# Side-chain changes in a minibinder against the copper chaperone CopZ

## The starting interface

The starting design was a 78-residue minibinder that lay with its second and third helices, and the loop between them, against the copper chaperone CopZ from Bacillales. Every structure and binding outcome described here was computed, and none was measured.

Target sequence: MNETVYLDIKGMHCVNCPIKVEKSVSKMNGIIEIDVNWKSEQGCVTYDRNLVSISEITERIGKMGFTAQEVNTIKR

Starting design: SMDKAKAIELAERIASRLSGEHAEQMEDVVDLIKVPIRLTPESKENFANFLDELKEAAKDKDKKAVKLIDELKAELFA

Predicted starting complex, target first:
């Protein structure tokens, strides 16, 4: 079952930081789509929740030296 | 629509003309194009922003790199 979640991603100080995050996350099993916007400091990820959790995704981003948090996500 | 194989070829040719941090950063672009997920318009814009930085750095030094960058941008946004 696929979910789409928005993330606040702080600490990106280079023009290619979004590309690094997208590359790293896109390699995780269960990721369907990811994009990161440097200017808005926001990411949008779609994933299969049977294969990966949002916590695993944010932890991966945190290991890169950034901070990632879910943005006001109330599931319906 | 984007020809993935052509985009990869262009990106690899650009990377081969770079050194240091720019070469490493361009390899991240190559790697992301190769991943079997669909590139969103936002991801393509991220590539364009990075490529614009490379083009500015090369514009008085490597006209071949500038041309390859323009070609890759055209392929990304077909």
């Amino acid at each position: 079952m696929n979910e789409t979640v928005y993330l606040d991603i702080k600490g990106m100080h280079c023009v290619n930081c979004p590309i690094k995050v997208e590359k790293s996350v896109s390699k995780m099993n269960g990721i369907i789509e990811i994009d990161v916007n440097w200017k808005s400091e926001q990411g949008c990820v779609t994933y299969d929740r049977n294969l990966v959790s949002i916590s695993e995704i944010t932890e991966r981003i945190g290991k890169m030296g950034f901070t990632a948090q879910e943005v006001n996500t109330i599931k319906r | 629509s984007m020809d993935k194989a052509k985009a990869i070829e262009l990106a690899e040719r650009i990377a081969s003309r770079l050194s240091g941090e720019h070469a490493e950063q361009m390899e991240d672009v190559v790697d992301l194009i190769k991943v079997p997920i669909r590139l969103t318009p936002e991801s393509k814009e991220n590539f364009a922003n990075f490529l614009d930085e490379l083009k500015e750095a090369a514009k008085d030094k490597d006209k071949k790199a500038v041309k390859l960058i323009d070609e890759l941008k055209a392929e990304l946004f077909a």

On binder helix 2, Q25 hydrogen-bonded to target N16, V29 and L32 rested on target I19 and E22, and D28 and D31 formed salt bridges with target K23. In the loop, V35 and I37 met target S26, while T40 reached an acidic target strand. On helix 3, E42, S43 and N46 made hydrogen bonds along that strand, and F47 and F50 covered target I19. Throughout, target residues are labelled as such, and all others belong to the binder.

## The loop and its flanking helices

The first design changed V to S at position 35 and N to W at position 46. V35 had touched target S26, while N46 had lain against target P18 and hydrogen-bonded to target E22 and the backbone of target V36. The predicted grip on CopZ loosened greatly. The variant could not be placed with confidence. Bulky tryptophan probably could not replace the amide's hydrogen bonds, although the serine may also have contributed.

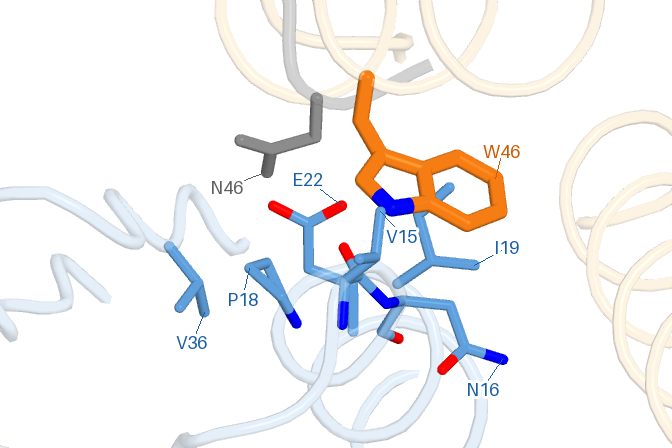
N to W at position 46 near target P18, E22 and V36, with the old side chain gray, the new one orange and target residues blue. Throughout, dashed lines are the polar contacts of just the one model drawn; some don't hold up in repeat predictions, and the text doesn't count them.

The next design changed I to F at position 37 and T to K at position 40. I37 had contacted target S26 and I32, and T40 had touched target E33 and hydrogen-bonded to target D35. Of the two designs, the running best was by far the better predicted binder. No reliable complex emerged. Lysine might seem suited to an acidic strand, but any attraction was apparently outweighed by the loss of threonine or the bulk of phenylalanine.

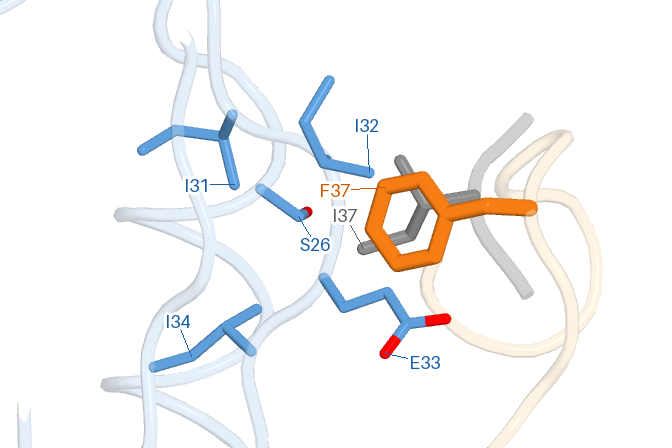
I to F at position 37, with target S26, I31 and I32.

L to Y at position 32 was paired with S to K at position 43. L32 had rested on target E22, and S43 had hydrogen-bonded to that glutamate and the backbone of target I34. The mutations were predicted to weaken binding sharply. The binding mode became uncertain, perhaps because two enlarged side chains crowded the same glutamate.

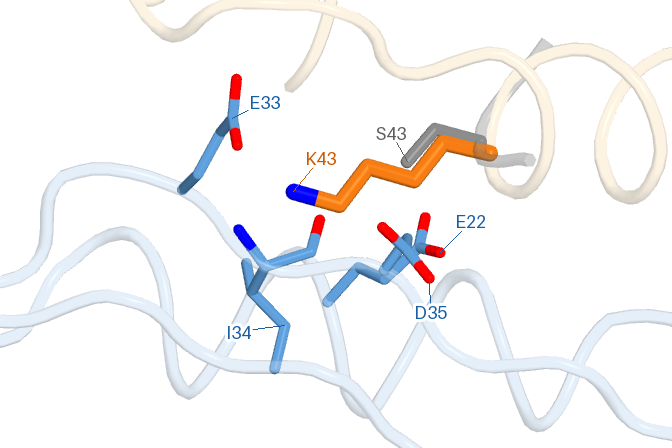
S to K at position 43, overlaid on the earlier design's pose, with target E22 and I34.

D to E at position 28 came with T to H at position 40. D28 had formed a salt bridge with target K23, and T40 a hydrogen bond with target D35. The modelled grip became much looser, and no dependable contacts could be assigned. Since glutamate preserves the charge, suspicion fell more on histidine, though the longer acid could also have fitted poorly.

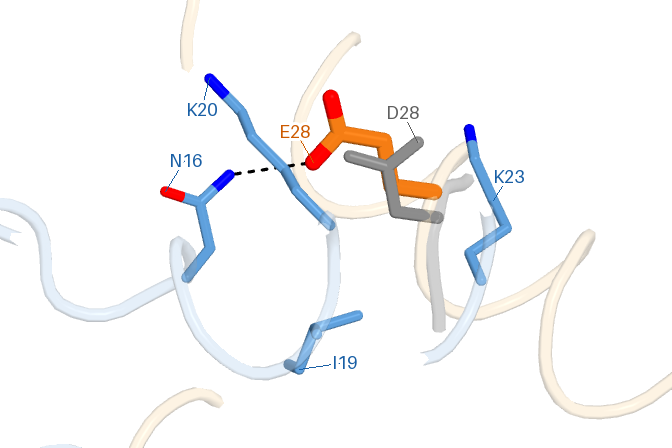
D to E at position 28, with target I19, K20 and K23.

Another design changed R to L at position 38 and F to Y at position 47. R38 had only grazed target E33, whereas F47 had sat against target I19. The predictions favored the running best by a wide margin. The variant had no well-defined placement. A hydroxyl in a nonpolar contact, or the loss of positive charge near the acidic strand, could have been responsible.

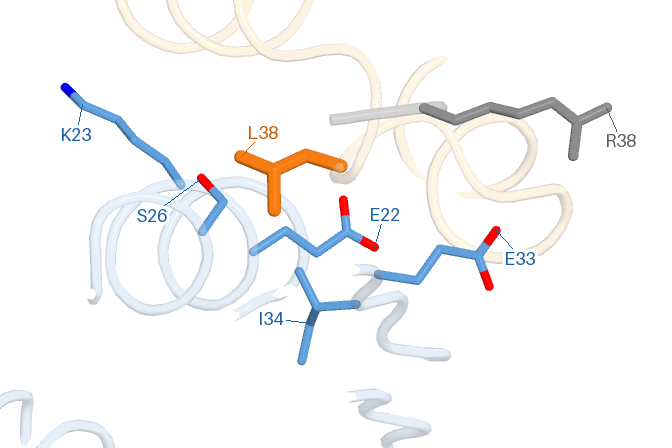
R to L at position 38, overlaid on the earlier design's pose, with target S26 and E33.

V to I at position 35 was combined with E to Q at position 42. V35 had touched target S26, and E42 had hydrogen-bonded to target N37 while lying close to the like charge of target D35. These mutations greatly improved predicted binding, and both were carried forward in the new running best. I35 still met target S26, and Q42 kept the contacts and hydrogen bond of the glutamate, although I37 lost touch with target I32. The amide probably relieved charge repulsion while preserving reach, but its effect was not separated from that of isoleucine.

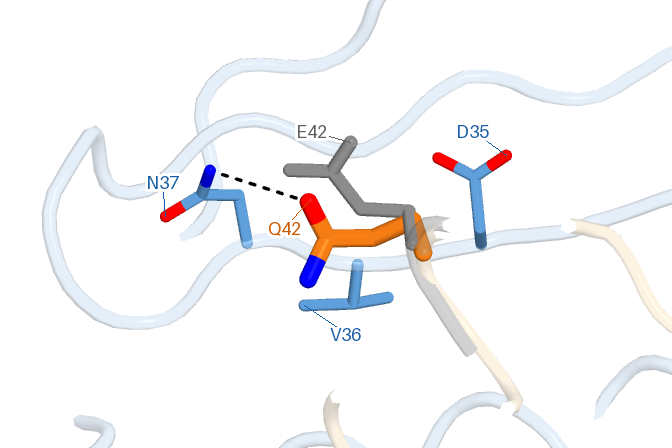
E to Q at position 42, with target D35, V36 and N37.

## Contacts across the target helix and strand

The next design changed N to I at position 46 and E to Q at position 53. N46 had linked target E22 and the backbone of target V36, while E53 had only brushed target V15. The computed grip loosened markedly, leaving no trustworthy arrangement of the complex. Isoleucine's side chain cannot form hydrogen bonds, which made it the likelier cause.

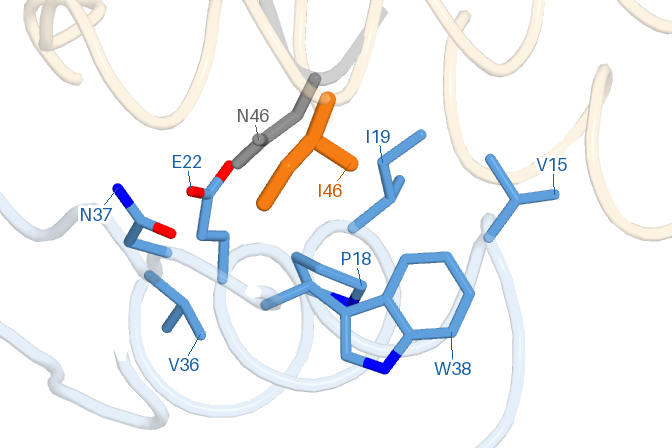
N to I at position 46, overlaid on the earlier design's pose, with target P18, E22 and V36.

On helix 2, D to Q at position 31 accompanied L to M at position 32. D31 had formed a salt bridge with target K23, and L32 had touched target E22 and K23. Neither design was the better predicted binder, so the running best stood. Q31 kept the contact without the salt bridge, M32 retained both neighbors, and I37 regained target I32. This salt bridge seemed dispensable, possibly because D28 still paired with the same lysine.

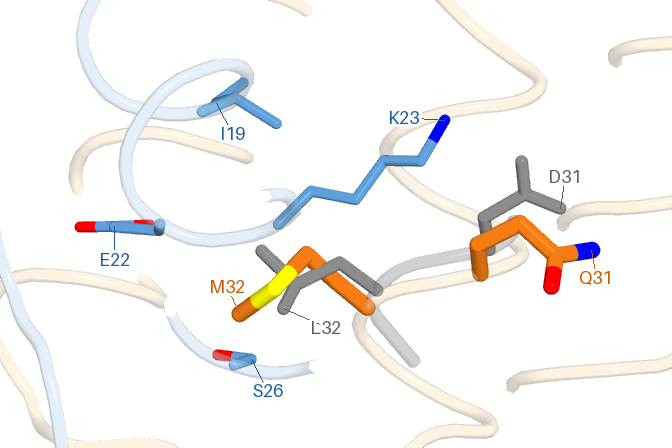
D to Q at position 31 and L to M at position 32, with target E22 and K23.

In the loop, I to L at position 35 was paired with T to Y at position 40. I35 had met target S26, and T40 had sat against target E33 and D35. Predicted binding weakened severely, and the binder's position was unresolved. A large ring probably could not reproduce threonine's short hydrogen bond to the aspartate, although leucine's different branching may also have mattered.

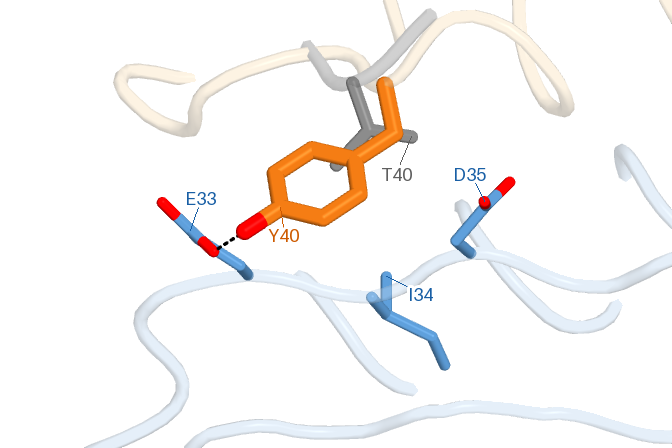
T to Y at position 40, with target E33, I34 and D35.

S to R at position 43 came with F to L at position 47. S43 had hydrogen-bonded to target E22 and the backbone of target I34, and F47 had covered target I19. The modelled grip neither tightened nor loosened, and neither mutation was kept. R43 lay against target E22 without either hydrogen bond, L47 still touched target I19, and I37 gained contact with target I31. Position 43 could therefore hold a long cation in this setting, suggesting that tyrosine at position 32 had contributed to the earlier loss with K43.

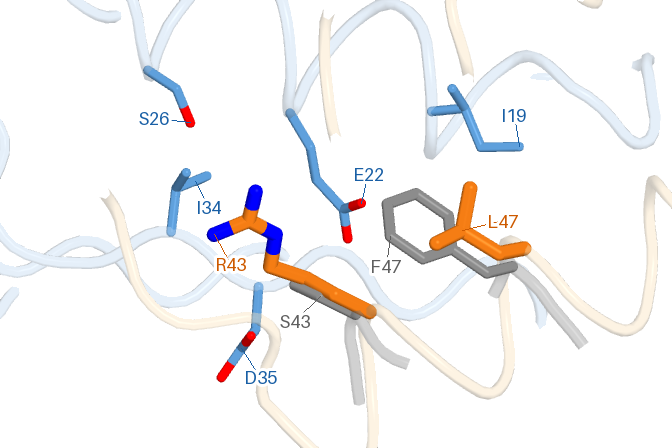
S to R at position 43 and F to L at position 47, with target I19, E22 and I34.

I to F at position 37 was tried again, now with T to I at position 40. I37 had touched target S26, and T40 had hydrogen-bonded to target D35. The running best was much the stronger predicted binder. The variant gave no convincing complex. Isoleucine is branched like threonine but lacks its hydroxyl, which pointed to that group's importance, though phenylalanine remained an alternative explanation.

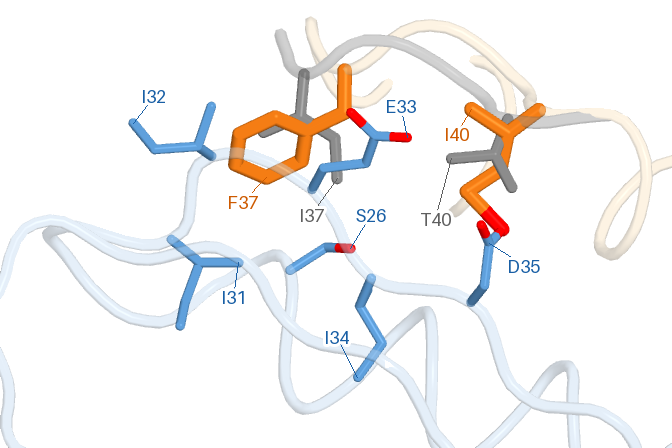
I to F at position 37 and T to I at position 40, with target S26, E33 and D35.

## The faces of helices 2 and 3

D to E at position 31 was combined with E to V at position 53. D31 had paired with target K23, and E53 had made marginal contact with target V15. The mutations had no appreciable effect on predicted binding and were not retained. E31 formed salt bridges with both target K23 and K27, and V53 settled against target V15. The added bridge may have earned little because water competes for surface charges.

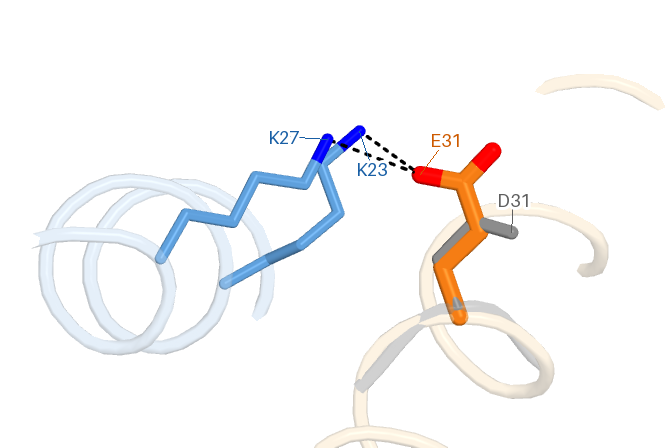
D to E at position 31, with target K23 and K27.

The next design changed Q to E at position 25 and Q to N at position 42. Q25 had touched target N16, and Q42 had contacted target D35 and hydrogen-bonded to target N37. The predicted grip slackened greatly, and the interface could not be reliably modelled. Asparagine is one methylene shorter than glutamine and may have fallen short of its partner.

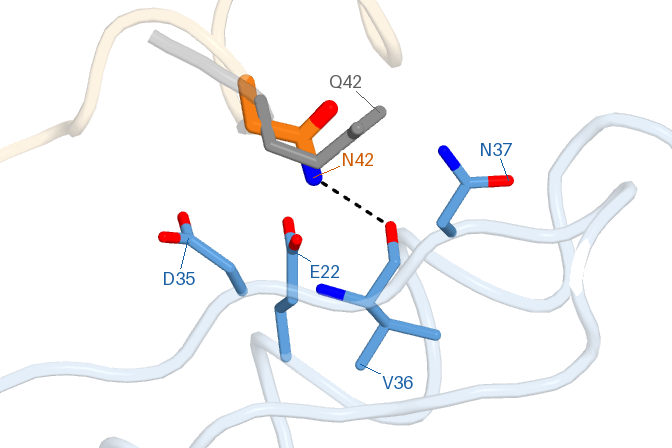
Q to N at position 42, with target D35 and N37.

Q to E at position 25 was then paired with A to V at position 65. Q25 had rested on target N16, while A65, on helix 4, had no persistent target contact. Neither design was predicted to bind better, and the running best was unchanged. E25 still touched target N16, V65 made no steady contact, and I37 regained target I32. The apparent tolerance of E25 implicated N42 in the preceding loss.

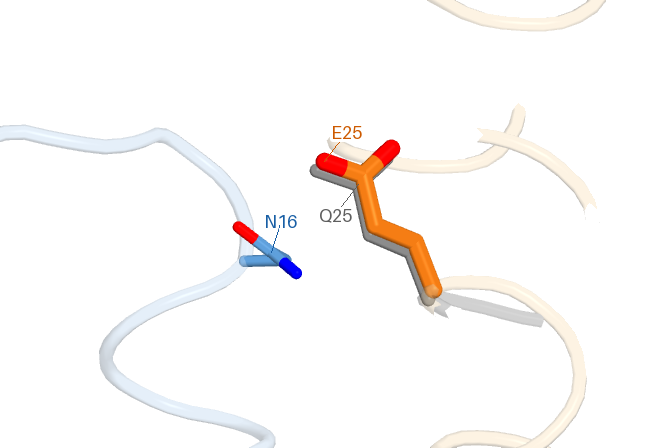
Q to E at position 25, with target N16.

D to F at position 31 came with Q to F at position 42. D31 had formed a salt bridge with target K23, and Q42 a hydrogen bond with target N37. The mutations greatly weakened computed binding. F31 lay on target K23 and K27, and F42 on target D35 and N37, but both polar interactions were gone. I35 also lost target S26, and S43 its bond to the backbone of target I34. Aromatic contact appeared to be a poor substitute for polar pairing at one or both sites.

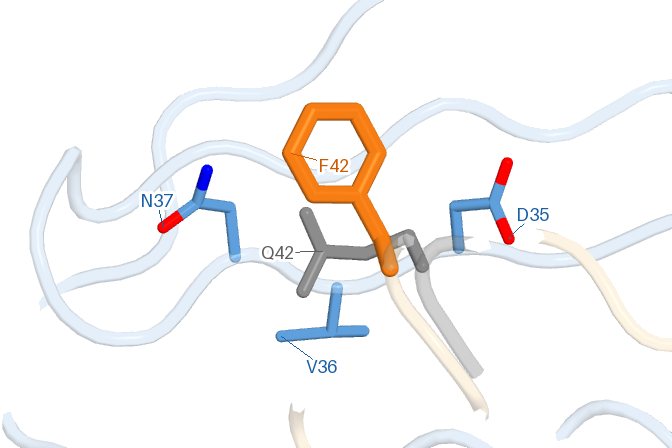
Q to F at position 42, with target D35, V36 and N37.

Another design changed D to L at position 28 and N to V at position 46. D28 had paired with target K23, and N46 had hydrogen-bonded to target E22 and V36. The expected grip was far looser, with no credible bound arrangement. Neither nonpolar side chain could supply the original interactions, so either could explain the loss.

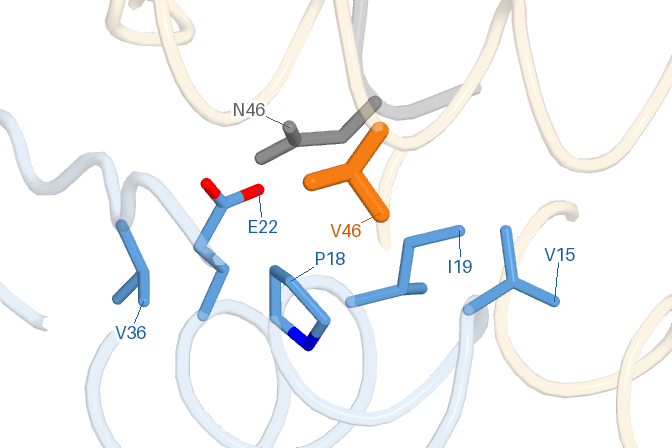
N to V at position 46, overlaid on the earlier design's pose, with target P18, E22 and V36.

Q to E at position 25 was next combined with I to L at position 33, also on helix 2. Q25 had touched target N16, and I33 had made no consistent target contact. Of the two designs, the variant was the better predicted binder, and it became the running best. E25 kept the same neighbor and L33 gained none, so the contacts did not explain the gain. Because E25 had brought no benefit alongside V65, an indirect effect of L33 on helix packing was plausible but unproven.

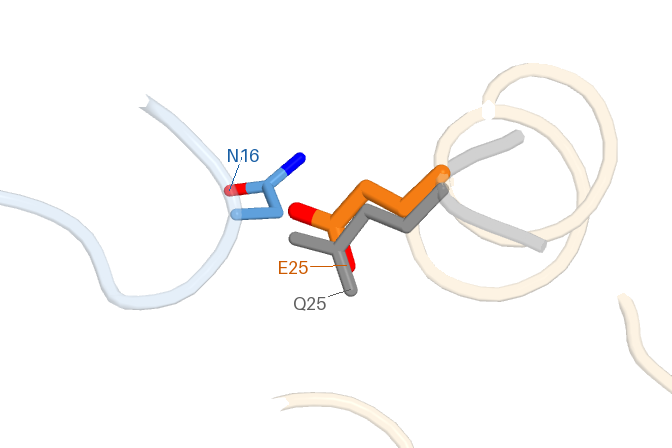
Q to E at position 25, beside target N16.

F to M at position 47 was paired with F to Y at position 50. Both phenylalanines had contacted target I19, and F50 had also met target N16. The mutations improved predicted binding and were kept. M47 only skimmed target I19, while Y50 retained both contacts. Tyrosine may have suited the partly polar surroundings, or flexible methionine may have eased packing, but no new contact of either residue accounted for the gain.

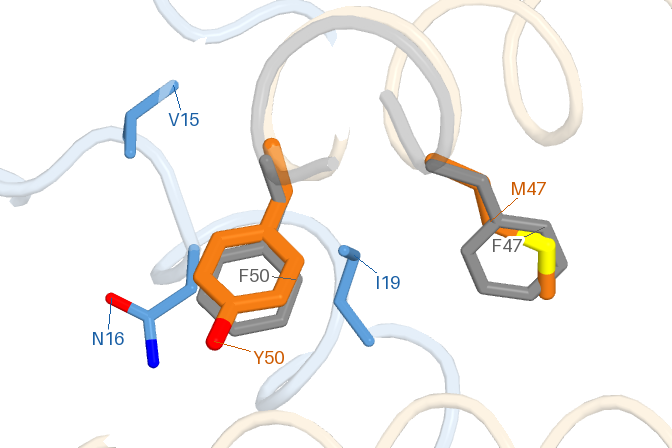
F to M at position 47 and F to Y at position 50, with target V15, N16 and I19.

## The whole interface

The best design overall: SMDKAKAIELAERIASRLSGEHAEEMEDVVDLLKIPIRLTPQSKENMANYLDELKEAAKDKDKKAVKLIDELKAELFA

This design carried E25, L33, I35, Q42, M47 and Y50 and was predicted to bind far better than the start. Its confidently modelled interface preserved the polar contacts along the target strand and included a salt bridge from R38 to target E33.

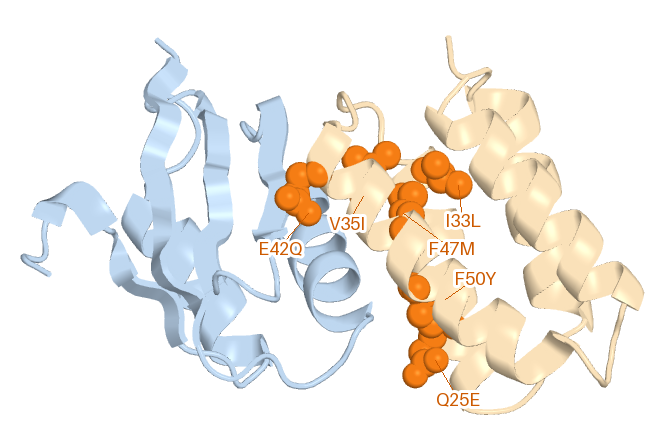
The final complex, with the target pale blue, the binder pale orange and side chains that differ from the start as orange spheres.

The predictions favored neutral hydrogen-bonding side chains of the proper length against the acidic part of CopZ: T40 at target D35, Q42 at target N37, and N46 between target E22 and the backbone of target V36. Every design that replaced T40 or N46 fared far worse, though each carried a second mutation. At position 42, designs with glutamine were preferred to those with an acid, a shorter amide or an aromatic ring. S43 added hydrogen bonds but appeared more replaceable.

Along the target helix, the predictions favored keeping D28 opposite target K23, while position 31 accepted an acid or an amide. Aliphatic residues at positions 29, 32, 35 and 37 covered the stretch from target I19 to S26, with a nonpolar residue at position 47 and an aromatic one at position 50 near target I19. The changes to avoid, on these paired comparisons, were new aromatic rings at positions 32 and 37, negative charge beside target D35, and bulky or nonpolar replacements at positions 40, 42 and 46.